# Nanobody recognition of Regulator of ribonuclease activity B

Target, Regulator of ribonuclease activity B: MKDQILLAQQDTQTIIEELLDDGSDPHALYLIEHHISSENFDNLEKVAVEAYKLGYEATDPDEDVDDAGNVVIGFDIVSEVPLDAELINAQIAQIITLTEQFGVNYDGWGTYYEDGSDELYDENQETETIH

Starting nanobody, numbered sequentially along its chain: QVQLVESGGGLVQAGGTLKLSCAASGSISGFFSMAWYRQAPGKQRELVASITSGGRTDYADSVKGRFTISKDNAENTLYLRMNSLKPEDTAVYYCKAKRYGVGPGRDYWGQGTQVTVSS

A model of the two together, with the target as the first chain:
């Protein structure tokens, strides 16, 4: 358990730097999607139920194939949070703990570039006549 | 959560041309990269071509000069134009999108489209 959580957390800052280097908005909310999978859908549902209690949402399940060629079911446990390594790492630890409790796979996490479309560009960047 | 659906596969004579499309259910501009893979019966899935968010492309040696990857962010679609097709190109072709993140779970895959090149 300790080794899996620490390994899963070690790259979070690098991913944040990749986003920022590509020009993603450091002040946006990011949809953080933790992917879980299992041959046993009932165990996945148990993880989703506990994650709901902690404030997460779950995406619709889909079929997947693991590294050994077995058919598995998978979906994401998701939340929107600021782009903050301590926050994301806390989620990683929380979700891995649930996946180990119910015997399902933690497959990593992903997010998306955010251009800040929920607001105008930084209002100071449109410094002409707006104020 | 984005779904990917490939189309444009089919049966074609050697030397022919096909254009594959991969339609995404949401924006593709937020991905770290997108790619085409292929898998022939009994073989491992292999990378064919990739394109980064900034537009940098890369190709497997076996397809360089014949295949072109491109994307249209406005239409949320990835393309693979395949020229001078050979029987060796026969495979199921898969679209992949890679999120910013860690682990194999950050990838989305399409269901695949069959390409068959007859001699």
């Amino acid at each position: 358990m300790k080794d899996q959580i620490l390994l899963a957390q070690q790259d979070t800052q690098t991913i944040i730097e990749e986003l920022l280097d590509d020009g993603s908005d450091p002040h946006a909310l990011y949809l953080i999607e933790h992917h879980i999978s299992s041959e046993n859908f009932d165990n996945l549902e148990k993880v989703a139920v506990e994650a709901y209690k902690l404030g997460y949402e779950a995406t619709d399940p889909d079929e997947d194939v693991d590294d050994a060629g077995n058919v598995v079911i998978g979906f994401d446990i998701v939340s929107e949070v600021p782009l903050d390594a301590e926050l994301i790492n806390a989620q990683i630890a929380q979700i891995i703990t649930l996946t180990e409790q119910f015997g399902v796979n933690y497959d990593g996490w992903g997010t998306y570039y955010e251009d800040g479309s929920d607001e105008l560009y930084d209002e100071n960047q449109e410094t002409e006549t707006i104020h | 959560q984005v779904q990917l659906v490939e189309s444009g596969g089919g049966l074609v004579q050697a030397g022919g041309t096909l254009k594959l499309s991969c339609a995404a259910s949401g924006s593709i501009s937020g991905f770290f990269s997108m790619a085409w893979y292929r898998q022939a019966p009994g073989k491992q899935r292999e990378l064919v071509a990739s394109i980064t968010s900034g537009g940098r492309t890369d190709y497997a040696d076996s397809v360089k000069g014949r295949f072109t990857i491109s994307k249209d962010n406005a239409e949320n679609t990835l393309y693979l134009r395949m020229n001078s097709l050979k029987p060796e190109d026969t495979a199921v072709y898969y679209c992949k999108a890679k999120r910013y993140g860690v682990g194999p779970g950050r990838d989305y895959w399409g269901q695949g489209t069959q390409v068959t090149v007859s001699s």

All structures and effects on binding described here are computed predictions, not measurements.

## Y100->D and G105->S

Applied to the starting design, these CDR3 swaps are predicted to disfavor binding strongly. The binder's Y100 lies against target helix residues E18, L19 and D22 and against T111 and Y113. It hydrogen-bonds to D22 and pairs its backbone with T111, while binder G105 pairs with target D107.

The candidate cannot be placed reliably on the target. Trading a broad ring for a short carboxylate beside two acids is a plausible cause, though the serine may contribute.

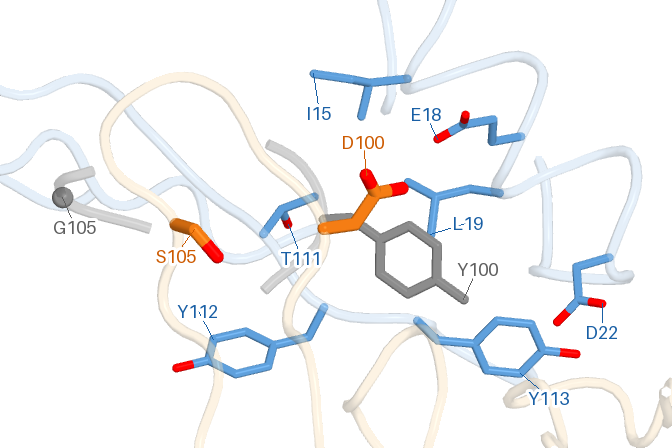
Y100->D and G105->S near target E18, L19, D22 and Y113, with old side chains gray, new ones orange and target residues blue. Throughout, dashed lines are the polar contacts of just the one model drawn; some don't hold up in repeat predictions, and the text doesn't count them.

## G30->E and S53->R

With these swaps in CDR1 and CDR2, the target is predicted to be engaged better than by the starting design. The binder's E30 keeps glycine's backbone hydrogen bond to target Y113 and adds packing against Y112 and Y113, despite nearing the like charge of E114. Binder S53 only grazes target D22, whereas R53 lies against Y113 and hydrogen-bonds to it.

Both longer side chains cover the target's tyrosine loop, so either may supply the benefit. Both are carried forward.

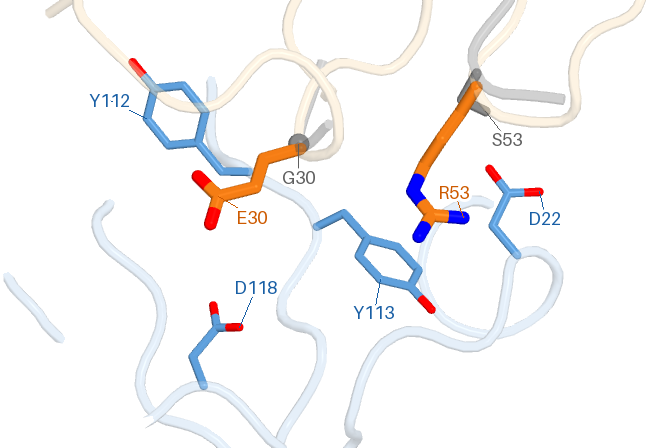
G30->E and S53->R with target D22, Y112 and Y113.

## Y100->I and P104->L

What these CDR3 swaps do to predicted binding, relative to the best design so far, is reduce it sharply. The binder's I100 keeps the backbone pairing with target T111 and touches I15, L19 and Y113, but loses E18 and D22. Binder L104 gains a backbone hydrogen bond to target D107, which proline barely reaches.

Isoleucine suits the nonpolar part of the site but has neither tyrosine's reach nor its hydroxyl. Removing proline may also loosen the loop.

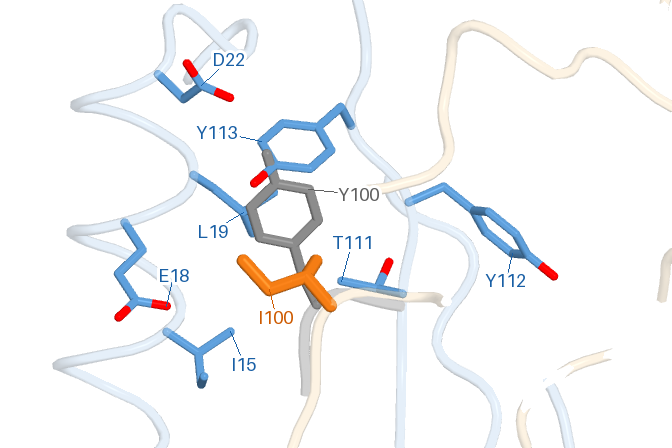
Y100->I among target I15, E18, L19, D22, T111 and Y113.

## R99->K

With R99->K in CDR3, this binder is expected to grip the target better. Arginine forms salt bridges with target strand residues E33 and D76 and rests on G110 and Y112. Lysine keeps that packing and, in this model, only the bridge to E33. Elsewhere, binder E30 draws away from target Y113 and the like-charged E114.

A positive charge suits this acidic patch, but the contacts do not clearly explain lysine's advantage. K99 is carried forward.

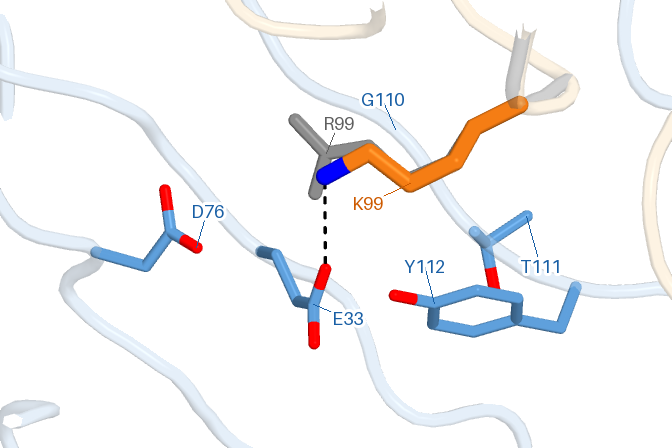
R99->K with target E33, D76, G110 and Y112.

## R53->K and Y108->F

Under these swaps, modelled binding is much worse than for the best design so far. In CDR2, the binder's K53 still lies on target Y113 and also touches D22. In CDR3, F108 lacks the hydroxyl that hydrogen-bonds to target Y112 and makes no lasting contact. Binder F31 also loses Y112, and binder Q1 its bond to target T59.

A disturbed fit around Y112 may matter, but neither swap can be singled out.

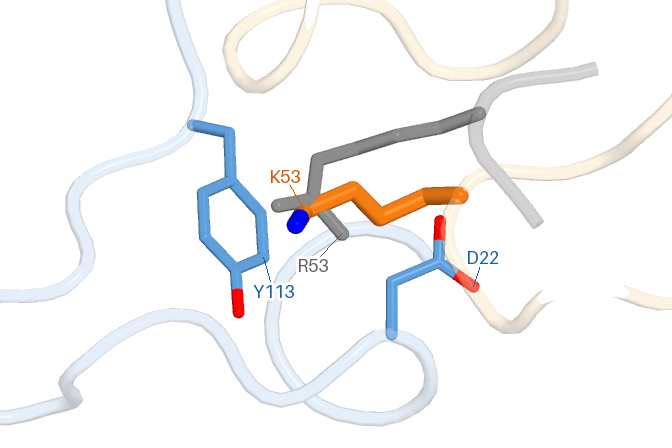
R53->K beside target D22 and Y113.

## S29->R, R53->D and G103->S

In comparison to the best design so far, the binder carrying these swaps, one in each CDR, shows a large loss of predicted affinity. Its R29 packs and hydrogen-bonds with target Y113, which serine hardly touches. Its S103 likewise turns a glancing contact into packing and backbone pairing with target W109.

However, binder D53 gives up Y113 and puts a negative charge near target D22, and binder G105 loses its pairing with D107. Repulsion or a shifted CDR3 could outweigh the additions.

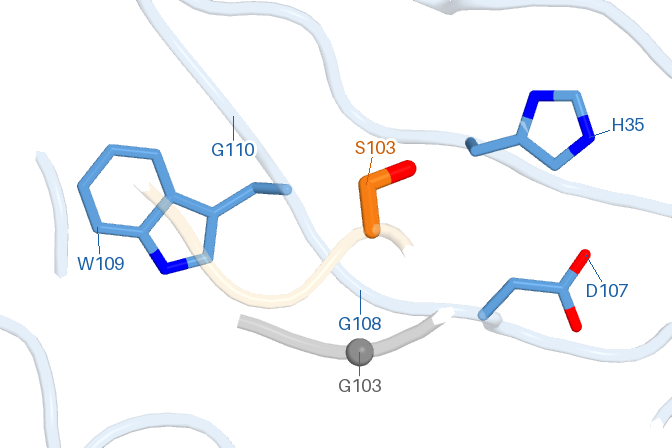
G103->S alongside target D107, G108, W109 and G110.

## F31->L, K99->S and Y100->L

Applied to the best design so far, this trio is computed to disfavor binding heavily, and no dependable bound arrangement emerges. The swaps remove the CDR1 ring resting on target Y112, the CDR3 charge paired with target E33, and the tyrosine spanning the target's helix and strand. With all three gone, their shares of the loss cannot be separated.

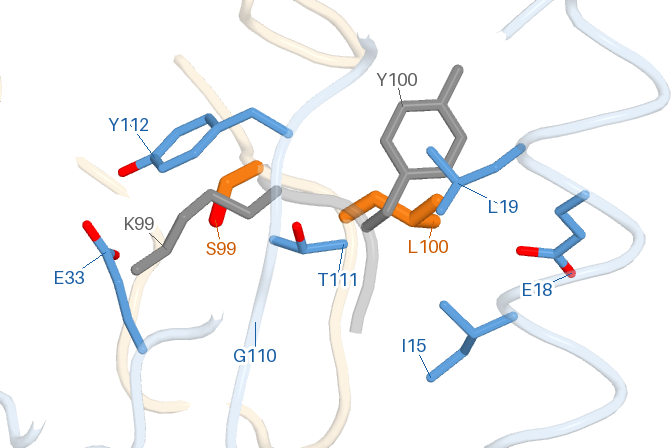
Y100->L and K99->S near target E18, L19, E33, T111 and Y112.

## F31->L and R53->E

With these swaps in place, the target is predicted to be engaged far worse than by the best design so far. The binder's L31 fails to hold phenylalanine's contact with target Y112, while E53 still lies against Y113. Binder E30 loses its backbone bond to Y113, and K99 its packing on target G110.

Leucine may cover Y112 less well than a flat ring, and glutamate brings negative charge to an already acidic surface. Either could unsettle the neighboring contacts.

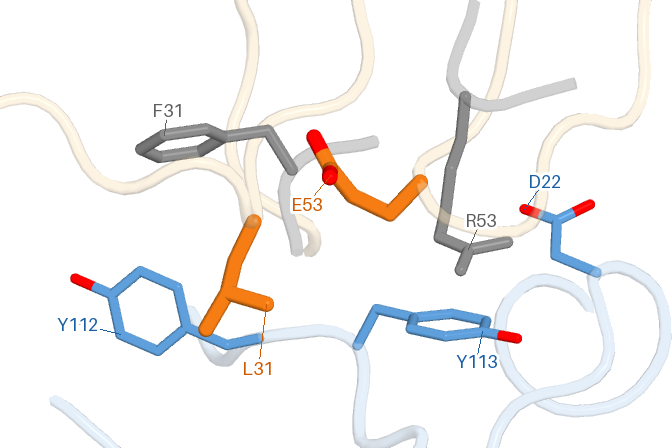
R53->E and F31->L with target D22, Y112 and Y113.

## S29->D, R106->I and Y108->P

What this variant does to computed binding, relative to the best design so far, is improve it. In CDR1, the binder's D29 only brushes target Y113, as serine does. In CDR3, I106 settles against target G108, whereas arginine merely skims W109 and G110. Binder P108 gives up the hydrogen bond to target Y112, and Y100 now packs against that residue. Binder G105 loses its pairing with target D107, and V102 its packing on W109.

Isoleucine may suit the flat surface over a strand glycine, and proline may steady the loop, but neither is tested alone. Evidently the hydrogen bond from position 108 is dispensable in this setting. All three swaps are carried forward.

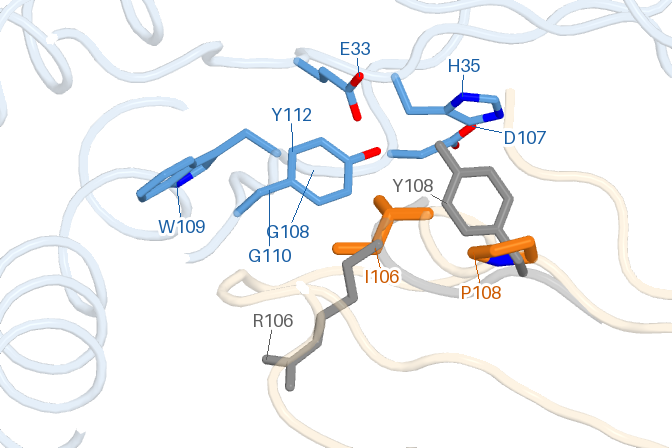
R106->I and Y108->P near target G108, W109, G110 and Y112.

## F32->S, K99->R and G105->A

With these swaps, this binder is expected to grip the target far worse than the best design so far. In CDR1, S32 loses phenylalanine's packing against target E18. In CDR3, R99 bridges to target E33 and D76, as K99 does by this stage, and trades packing on G110 for a hydrogen bond to Y112. Binder A105 stays at the fringe, near target H35 and D107.

Restoring arginine reverses an earlier gain, and uncovering E18 may add to the cost.

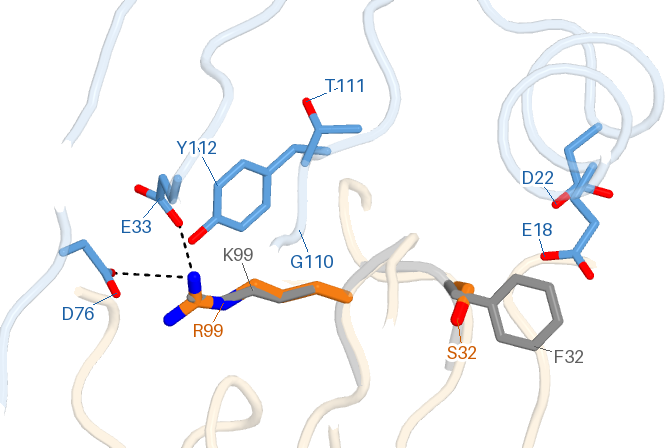
K99->R and F32->S with target E18, E33, D76 and Y112.

## G101->T

Under G101->T in CDR3, predicted binding is much worse. Glycine sits lightly against target I15, W109 and G110. Threonine adds a hydrogen bond to the W109 backbone, but binder K99 comes off target G110 and binder I106 off G108.

The branched side chain probably disturbs how the loop lies along the strand. A residue with few contacts can still matter by leaving room for its neighbors.

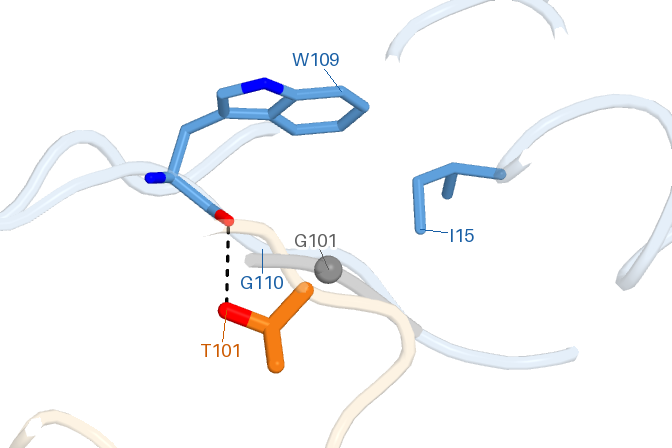
G101->T beside target I15, W109 and G110.

## F32->M

In comparison to the best design so far, the binder carrying F32->M in CDR1 shows essentially no change in predicted affinity. Methionine rests against target E18 just as phenylalanine does, which suggests that nonpolar bulk suffices here without a ring. The design retains F32.

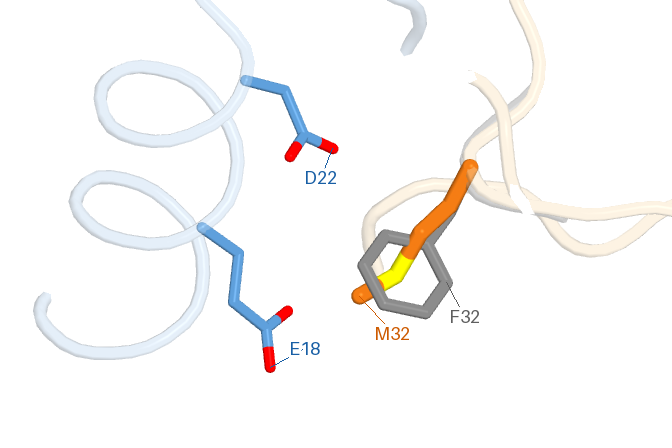
F32->M next to target E18 and D22.

## Y100->H

Applied to the best design so far, Y100->H in CDR3 disfavors binding in the model. Histidine keeps the backbone pairing with target T111 and the packing on L19, T111 and Y112. It loses E18, Y113 and D22, including the hydrogen bond to D22. The smaller ring seems to fill only part of the site.

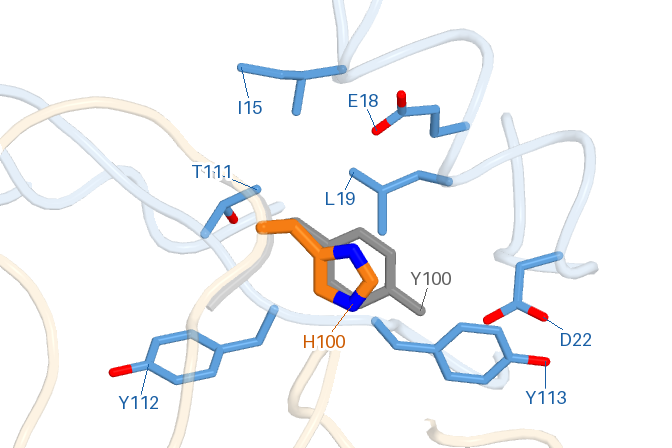
Y100->H among target E18, L19, D22, T111, Y112 and Y113.

## Y100->L

With Y100->L in place, the target is predicted to be engaged far worse than by the best design so far, and the binder finds no convincing placement. Leucine offers neither a ring to lie between the target's helix and tyrosine loop nor a hydroxyl for D22. Histidine's milder penalty suggests that a flat, polar ring preserves something that hydrophobicity alone cannot.

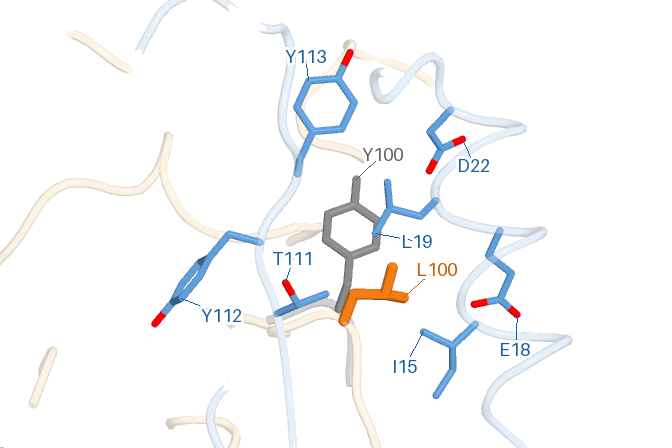
Y100->L with target I15, E18, L19, D22, T111 and Y113.

## Y100->H, G101->S and G105->S

What these CDR3 swaps do to modelled binding, relative to the best design so far, is reduce it greatly. The binder's H100 again misses target E18 and D22, and both serines make only glancing contacts. As with T101, binder K99 leaves target G110 and I106 leaves G108.

The penalty exceeds that of histidine alone, so the serines probably add to it. The recurring losses hint at position 101.

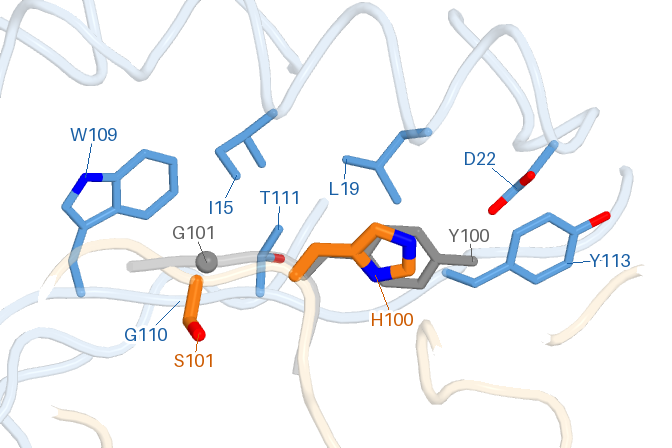
Y100->H and G101->S near target L19, D22, W109, G110 and T111.

## What the target wants from a binder

The best design overall is the candidate that introduces S29->D, R106->I and Y108->P, on top of G30->E, S53->R and R99->K. It is predicted to bind far better than the starting nanobody, with a confidently modelled interface.

Final sequence: QVQLVESGGGLVQAGGTLKLSCAASGSIDEFFSMAWYRQAPGKQRELVASITRGGRTDYADSVKGRFTISKDNAENTLYLRMNSLKPEDTAVYYCKAKKYGVGPGIDPWGQGTQVTVSS

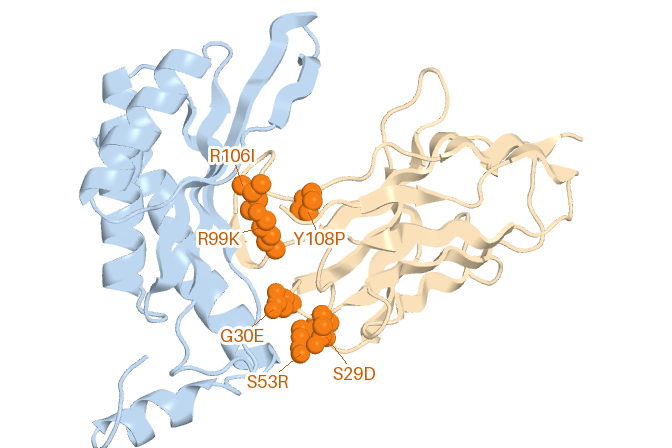
The whole final complex, with the target pale blue, the binder pale orange and side chains that differ from the start as orange spheres.

The predictions favor a CDR3 laid along the target's G108–T111 strand, with binder Y100 and V102 pairing their backbones to T111 and W109. Position 100 wants tyrosine, which spans the helix and tyrosine loop and hydrogen-bonds to target D22. Position 99 wants a positive charge for target E33 and D76, with lysine preferred to arginine, and position 101 is best left as glycine. Nonpolar V102 covers target D11 and I15, and I106 covers G108.

Around this core, the favored binder sets E30 and aromatic F31 against target Y112, and R53 against Y113, although these choices are tested only in combinations. Position 32 accepts phenylalanine or methionine against target E18.

The predictions argue against smaller or aliphatic residues at binder position 100, against added bulk at 101 and, less certainly, against acids at 53. They also caution against adding a hydrogen bond at the expense of the loop's fit along the strand.